The site considered here, on a DUF2804 domain-containing protein from Vibrio, posed a mixed chemical problem. Most of it was a run of β-strands on which acidic side chains alternated with small or greasy ones, bordered by a loop carrying both an arginine and an aspartate. A binder had to answer the acids with positive charge, cover the greasy patches with side chains of suitable size, and satisfy polar groups that would otherwise be buried without a partner. The binder was an antibody Fv, a heavy and a light variable domain, numbered sequentially along each chain. The structures were computed models, and each change in binding was likewise predicted, never measured.

Target sequence: SLKNNNLVSFDLTPSLRPQPQSLPLMLSTPTGYSGWTYTQKHNALTVTGNLFILGEEQDLSQVAAGYDFSAGYMRRETSWRWASINHKDGDKSLGLNLAAGVNETGFCENVLWVDGERHLLNPVQFQFSRQNPRTDWRITSEDGCVDLVFEPINQRSEKKNFWFLKSNFRQYIGHFSGFVVDGNGSKHELDGVVGLTEDHYAKW

Starting binder, heavy and light chains: VH: EVQLVESGGGLVQPGGSLRLSCAASGFTIDNVRMHWVRQAPGKGLEWVAYINAGFEVIYYADSVKGRFTISADTSKNTAYLQMNSLRAEDTAVYYCARLDLGIYLRLSDYWGQGTLVTVSS VL: DIQMTQSPSSLSASVGDRVTITCRASQSVYRRLAWYQQKPGKAPKLLIYSASTLQSGVPSRFSGSRSGTDFTLTISSLQPEDFATYYCQQYLIKPYTFGQGTKVEIK

Computed backbone of the complex, before any changes:
Amino acid sequence: SLKNNNLVSFDLTPSLRPQPQSLPLMLSTPTGYSGWTYTQKHNALTVTGNLFILGEEQDLSQVAAGYDFSAGYMRRETSWRWASINHKDGDKSLGLNLAAGVNETGFCENVLWVDGERHLLNPVQFQFSRQNPRTDWRITSEDGCVDLVFEPINQRSEKKNFWFLKSNFRQYIGHFSGFVVDGNGSKHELDGVVGLTEDHYAKW
Amino acid sequence: EVQLVESGGGLVQPGGSLRLSCAASGFTIDNVRMHWVRQAPGKGLEWVAYINAGFEVIYYADSVKGRFTISADTSKNTAYLQMNSLRAEDTAVYYCARLDLGIYLRLSDYWGQGTLVTVSS
Amino acid sequence: DIQMTQSPSSLSASVGDRVTITCRASQSVYRRLAWYQQKPGKAPKLLIYSASTLQSGVPSRFSGSRSGTDFTLTISSLQPEDFATYYCQQYLIKPYTFGQGTKVEIK
């Protein structure tokens, strides 16, 4: 294995730029009797600057990135499943954010960005084995506009269990294949597109 | 250089067991997918199973599920296929393979030369 | 399980001919389709993955295409070393499945 002290470096700080007129998802949701959480997410952003991995400069023109920001008062117990894609192929980009769990608004966190244009999606279901979460996941919507297979290939996990706090965080990197239909009715096929999923539970 | 060498094939009676080995060299098997693919005499290819040892993921074809067990010993850089309750229809040449199929770093495919398993009374 | 149906099961052709082999999936596999070549007594060799992407070291006379659930392997000008059996394989949903094969023979 390689030592990681020089794995990633840069001379110019990478920065994220939305395409013109691209809009993030912005959402405030209740998180208990008197708590609220603000969430802002934007996927498939352009990356500027430079990046070196093991001394090799990466071609950022084919890199897409995203951010996920939250602020506010969290519920004492939270549970969600999440999927995120930031994909670029030439001049075309596709961003995807899908979530299921506690959702107390008419808007869910399900959003597709096609070349920066935001399209809201209907609720989805995550079908996976919590006992064997490294096997394939299926993500579908009732309206048939989302039908994805996610094949995990690596993971990051964290489990903390104190007398006042439980946290079980499992995040997977893998490949999405299938399709998503945008708000204009256009079908966007995915073929082994790299992205993330997460199965998270926290109680404090 | 990458090499895959299968061993453990042979003649066995129905209901018997065999363990196939796939010794790998030129790469480590712990973060790649190692496949078993079989071919009955005069017939086509049939996918049997794969293992990703480092990620601890295993899949089987329906025809062998419950009877075959794929495993890996990363310290010996070897994948295994334990075949139990063998039937005549399991008679085939068994290939091990490292197949990327566009999943990882676009690795070349590598195959062993195969090992023959014959199941007959 | 997803069934893969190849046609024809065999064909005869001459050196220099354009050869087309088709493979139909019983349900959509998107572009998660591979093509393999196998010569007698040898292990298979991957030619194409993702329906149309040529594996490294494979001659450019080989190409793949997709129309819905129908996939095509084309050899633009058949060479003596191309006489073999060809298999398609879907790798979207486990278990992965192969077509039954297409044998390409000398006319």

On the target, the acids were Asp136, Asp147, Glu151, Glu189 and Asp191, the greasy residues included Val149, Ile153, Phe179 and Val194, and Arg134 and Arg138 supplied positive charge. The starting design could not be placed on this surface with any confidence, so its contacts could not be read. It served as the first working design.

The first variant carried the mutation L92R in the third light-chain loop, and it was predicted to lose affinity. A greasy side chain had been exchanged for a long, charged one. Neither model gave a dependable interface, but the loss of a nonpolar surface may have contributed. The working design kept Leu92.

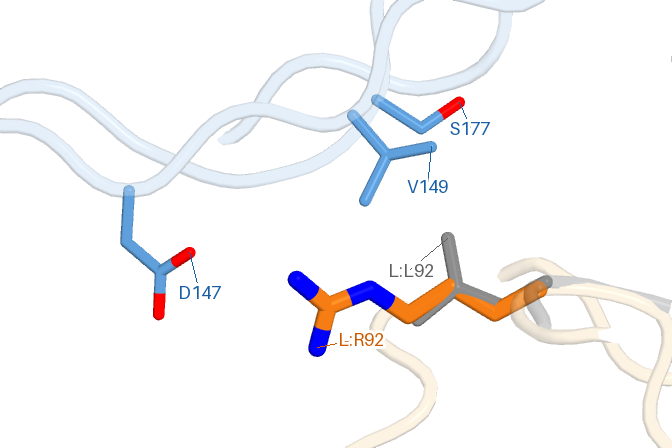
Light-chain L92R, with the old side chain in gray, the new one in orange and the target's Asp147, Val149 and Ser177 in blue. These views use one predicted model apiece and draw its polar contacts as dashes; the text goes by what most predictions agree on, which may be fewer bonds.

The next variant combined heavy-chain Y59E and I103F with light-chain Y30T. Probably, Y59E/I103F/Y30T left the binder binding the target less tightly. The mutations fell in the second and third heavy-chain loops and the first light-chain loop. Two of them removed a tyrosine ring, which may have cost nonpolar contact, but the three effects could not be separated and the models showed no reliable contacts. None was carried forward.

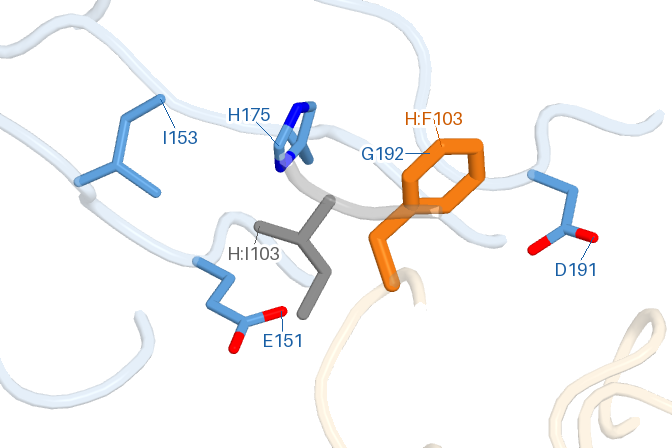
Heavy-chain I103F beside the target's Glu151, Ile153, His175, Asp191 and Gly192.

Three light-chain mutations followed, Y30F and R31E in the first loop and L92V in the third. Introducing Y30F/R31E/L92V into the binder lowered its predicted affinity for the target. R31E reversed a charge, a plausible handicap against so acidic a surface, although the other two changes could have shared the blame. The working design was left unaltered.

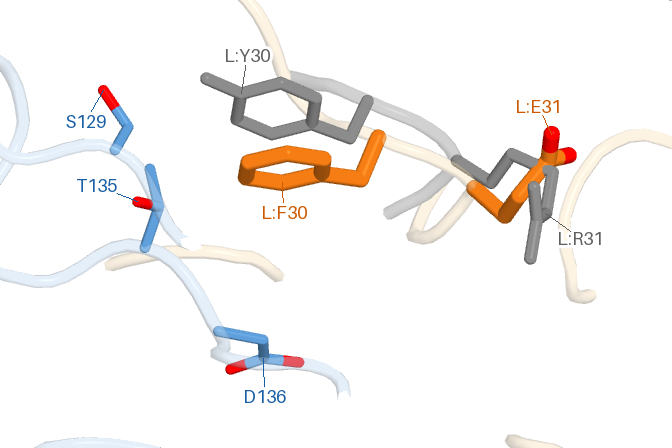
Light-chain Y30F and R31E, with the previous binder laid onto the new pose, near the target's Ser129, Thr135 and Asp136.

Heavy-chain Tyr59, in the second loop, was then replaced alone, by methionine. What Y59M did to binding, by prediction, was weaken it. Methionine is greasy and flexible but has neither the aromatic ring nor the hydroxyl of tyrosine, and the loss of one or both may have mattered. With no trustworthy pose on either side of the change, this remained a guess, and Tyr59 was retained.

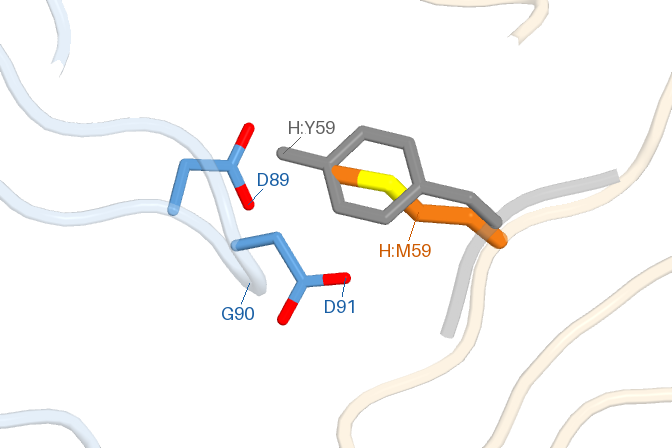
Heavy-chain Y59M, with the previous binder laid onto the new pose, near the target's Asp89, Gly90 and Asp91.

It was light-chain Y30Q that was evaluated next, and the resulting binder was predicted to be a looser binder of the target than the working design. Glutamine kept some polarity at this first-loop position but gave up the aromatic ring, a likely source of the loss. The modelled contacts were again too uncertain to test that idea, and Tyr30 stayed.

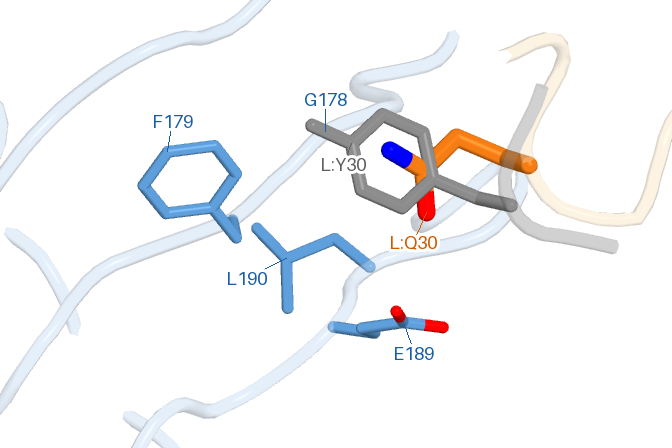
Light-chain Y30Q beside the target's Gly178, Phe179, Glu189 and Leu190.

The heavy-chain G102L variant was predicted to lose affinity. Gly102 lay in the third loop, where glycine allows backbone shapes that leucine does not readily adopt, so a strained loop was one possible cause. No dependable contacts were available to confirm it. Gly102 remained in the working design.

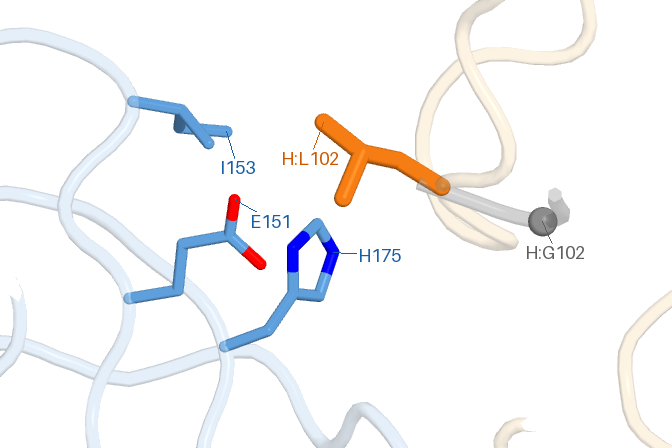
Heavy-chain G102L beside the target's Glu151, Ile153 and His175.

Light-chain position 30 was changed again, this time to arginine. Probably, Y30R left the binder binding the target less tightly. Positive charge might have been expected to suit the nearby acids, yet the prediction did not reward it here. As with glutamine, the missing aromatic ring may have outweighed any gain, though the models gave no contacts to settle the matter. Tyr30 was kept.

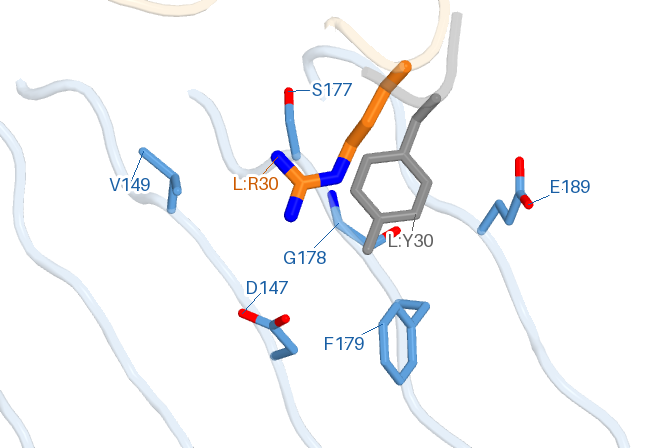
Light-chain Y30R beside the target's Asp147, Val149, Ser177, Gly178, Phe179 and Glu189.

Introducing N52Q into the second heavy-chain loop raised the binder's predicted affinity for the target by a large margin. Asparagine and glutamine carry the same amide, but glutamine holds it one carbon further from the backbone. In the new model, which could now be read, the Gln52 side chain formed a hydrogen bond with the backbone of the target's Ile153. The extra reach probably helped it do so. N52Q was carried into the working design.

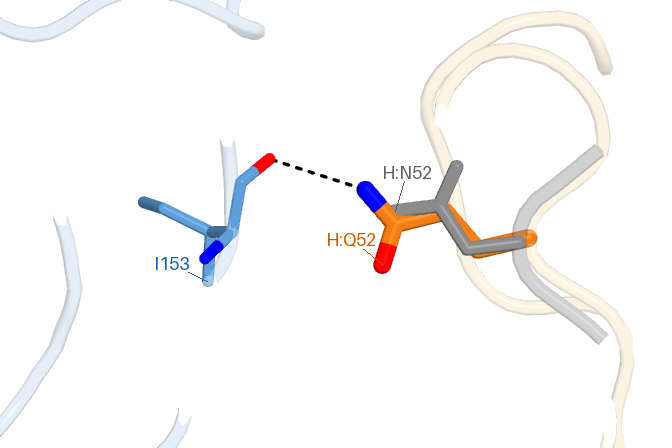
Heavy-chain N52Q beside the target's Ile153.

The following variant joined heavy-chain Y104R and S108I, both in the third loop, to light-chain Y30F. What Y104R/S108I/Y30F did to predicted binding was strengthen it. Neither heavy-chain position had a steady contact with the target before or after. Light-chain Tyr30 had lain against the target's Gly178 and Phe179; Phe30 covered these and also Asp147 and Ser177. Elsewhere, heavy-chain Leu101 took over from Ile103 against His175, light-chain Arg31 moved from Asp191 to Glu189, and heavy-chain Tyr59 lost a hydrogen bond to Asp136. The broader contact of Phe30 may have contributed, but the gain belonged to the set. All three mutations were adopted.

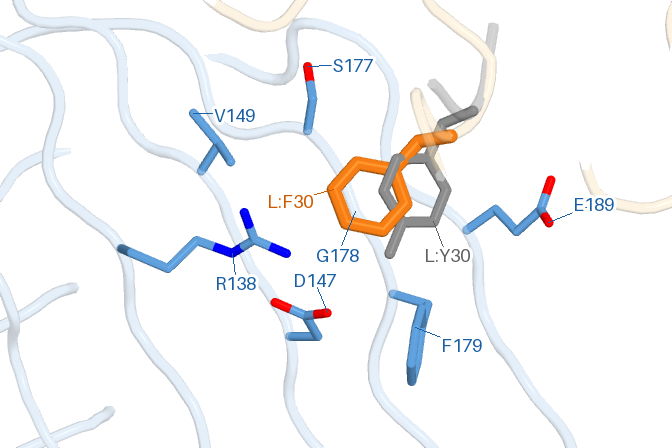
Light-chain Y30F beside the target's Arg138, Asp147, Val149, Ser177, Gly178, Phe179 and Glu189.

It was light-chain S50V that was evaluated next, and it was predicted to give a far looser binder of the target than the working design. Ser50, in the second loop, had formed a hydrogen bond with the target's Asp191. Valine is of similar size but its side chain cannot hydrogen-bond, which probably left the acid without that partner. The new model no longer placed the binder reliably, and Ser50 was restored.

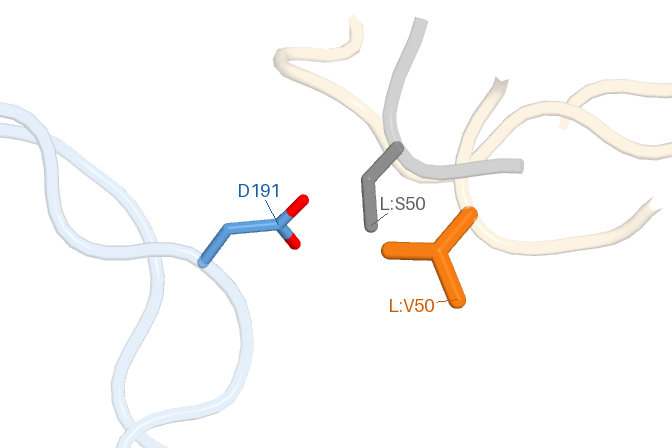
Light-chain S50V beside the target's Asp191.

The light-chain F30W variant was predicted to lose much of its affinity. Phe30 had rested against the target's Asp147, Ser177, Gly178 and Phe179. Tryptophan preserved the aromatic character but was considerably larger, and its bulk may not have been accommodated there. No dependable interface survived in the model, so Phe30 was kept.

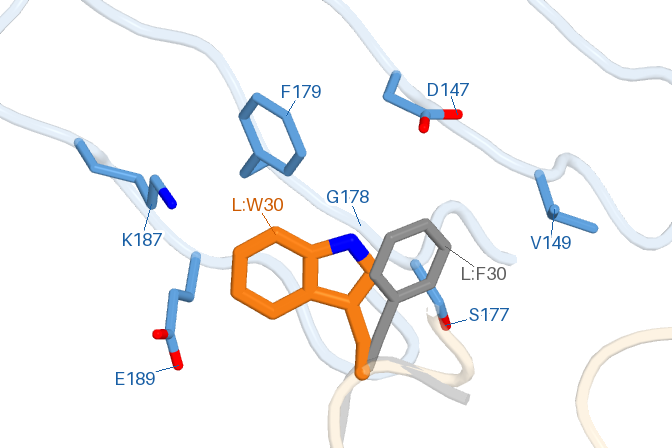
Light-chain F30W beside the target's Asp147, Val149, Ser177, Gly178, Phe179, Lys187 and Glu189.

Next came I93Q, in the third light-chain loop. Probably, I93Q left the binder binding the target much less tightly. Ile93 had made only a marginal contact with the target's Arg138, too little to account for so large a predicted loss. An effect on the loop itself was possible, but the unreliable new model could not show one. The working design kept Ile93.

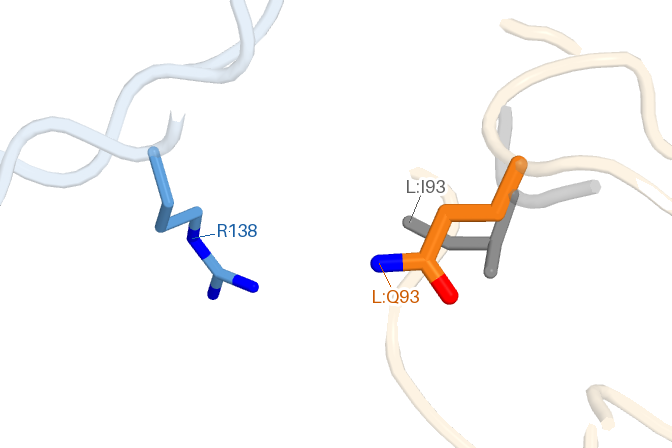
Light-chain I93Q beside the target's Arg138.

Heavy-chain G102L was then tried again, now in the altered working design. Introducing G102L into this binder raised its predicted affinity for the target. Gly102 had made no steady contact; Leu102 only grazed the target's His175, while light-chain Arg31 lost its contact with Glu189. These changes did not explain the gain. The same mutation had been unfavorable in the starting design, so its effect evidently depended on the surrounding sequence. Leu102 was carried forward.

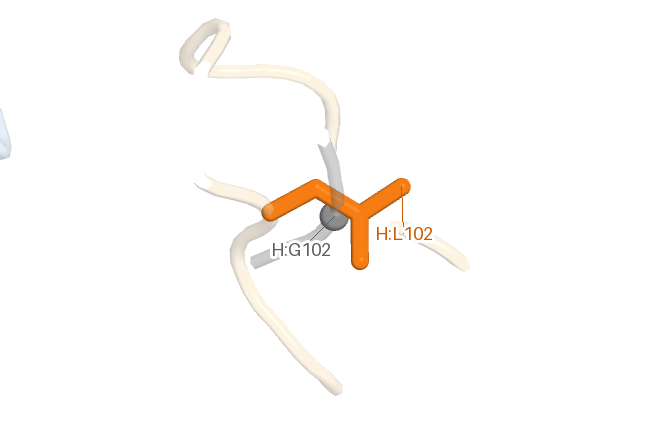
Heavy-chain G102L, with no target residue close enough to be drawn.

What heavy-chain L101F did to predicted binding was leave it about as it was. Leu101, in the third loop, had packed against the target's His175, whereas Phe101 made only slight contact with it. Heavy-chain Leu105 also lost its contact with Gly192, and light-chain Arg32 its hydrogen bond to Ser177, while Arg31 regained Glu189. The losses and the gain may roughly have offset one another. Leu101 was retained.

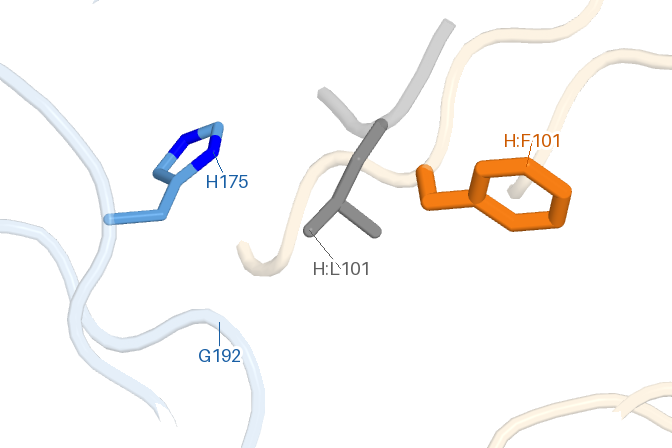
Heavy-chain L101F beside the target's His175 and Gly192.

It was light-chain L92N that was evaluated next, and the resulting binder was predicted to be a far looser binder of the target than the working design. Leu92 had packed against the target's Val149, one greasy side chain against another. Asparagine, shorter and polar, was poorly suited to replace that contact, which probably contributed to the loss. The binder could no longer be placed reliably, and Leu92 stayed.

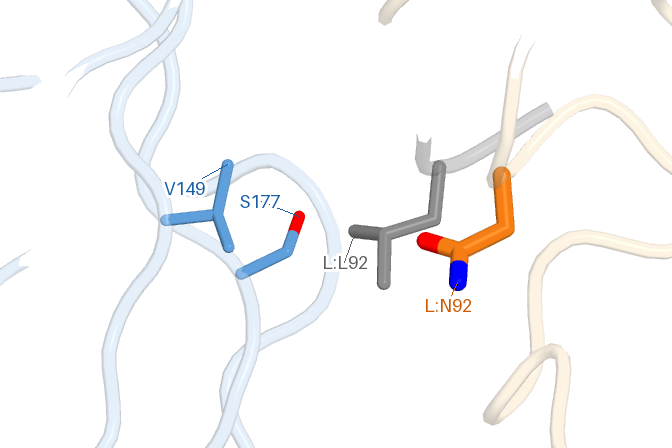
Light-chain L92N beside the target's Val149 and Ser177.

Heavy-chain L102F and R104H were combined with light-chain R31I. The L102F/R104H/R31I variant was predicted to lose much of its affinity. Leu102 had only brushed His175, Arg104 had touched nothing steadily, and Arg31 had made slight contact with the target's Glu189 and Asp191. R31I removed a positive charge near two acids, a plausible part of the cause, but the three mutations were not tested apart. None was adopted.

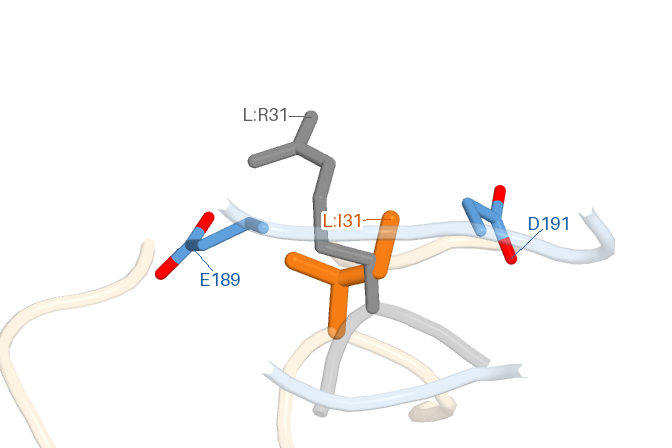
Light-chain R31I beside the target's Glu189 and Asp191.

The best design overall was therefore the one carrying heavy-chain N52Q, G102L, Y104R and S108I with light-chain Y30F. It was predicted to bind far better than the starting design, and its modelled interface earned moderate confidence.

Final binder, heavy and light chains: VH: EVQLVESGGGLVQPGGSLRLSCAASGFTIDNVRMHWVRQAPGKGLEWVAYIQAGFEVIYYADSVKGRFTISADTSKNTAYLQMNSLRAEDTAVYYCARLDLLIRLRLIDYWGQGTLVTVSS VL: DIQMTQSPSSLSASVGDRVTITCRASQSVFRRLAWYQQKPGKAPKLLIYSASTLQSGVPSRFSGSRSGTDFTLTISSLQPEDFATYYCQQYLIKPYTFGQGTKVEIK

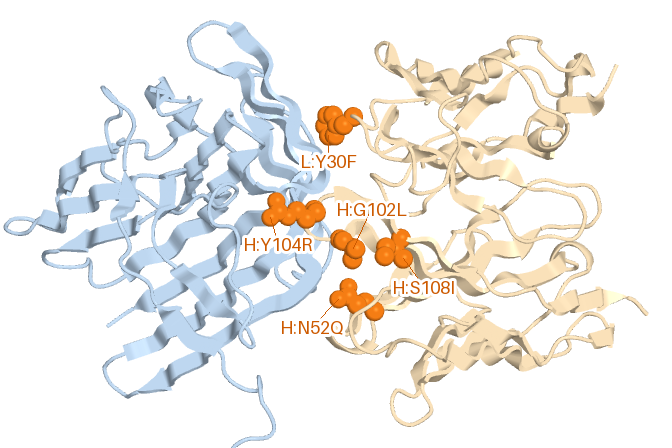
The whole final complex, with the target in pale blue, the binder in pale orange and the side chains that differ from the start as orange spheres.

Taken together, the predictions favored a binder that met the target's acids with positive charge. In the final model, heavy-chain Arg33 paired with Glu151, and light-chain Arg32, Arg66 and Lys94 paired with Asp191, with Glu189, and with Asp136 and Glu151, respectively. Heavy-chain Glu56 answered the target's Arg134. Both variants that removed the charge of light-chain Arg31 fared worse, though always alongside other mutations.

Polar contacts called for particular side chains. Heavy-chain position 52 favored glutamine, long enough to reach the backbone of Ile153, and light-chain position 50 favored serine over valine opposite Asp191. Heavy-chain Tyr59, which packed on Thr135 and bonded to the backbone of Asp136, was best left alone.

Greasy contacts depended on fit. Light-chain position 30 favored an aromatic ring of moderate size: glutamine and arginine were unfavorable in the starting design, and tryptophan was in the improved one. Phenylalanine succeeded there only as part of a set. Light-chain position 92 favored leucine against Val149, and arginine and asparagine were to be avoided. Heavy-chain position 101 tolerated leucine or phenylalanine near His175, while leucine at position 102 helped only after other changes had been made, a reminder that a mutation rejected in one background may merit another trial in a better one.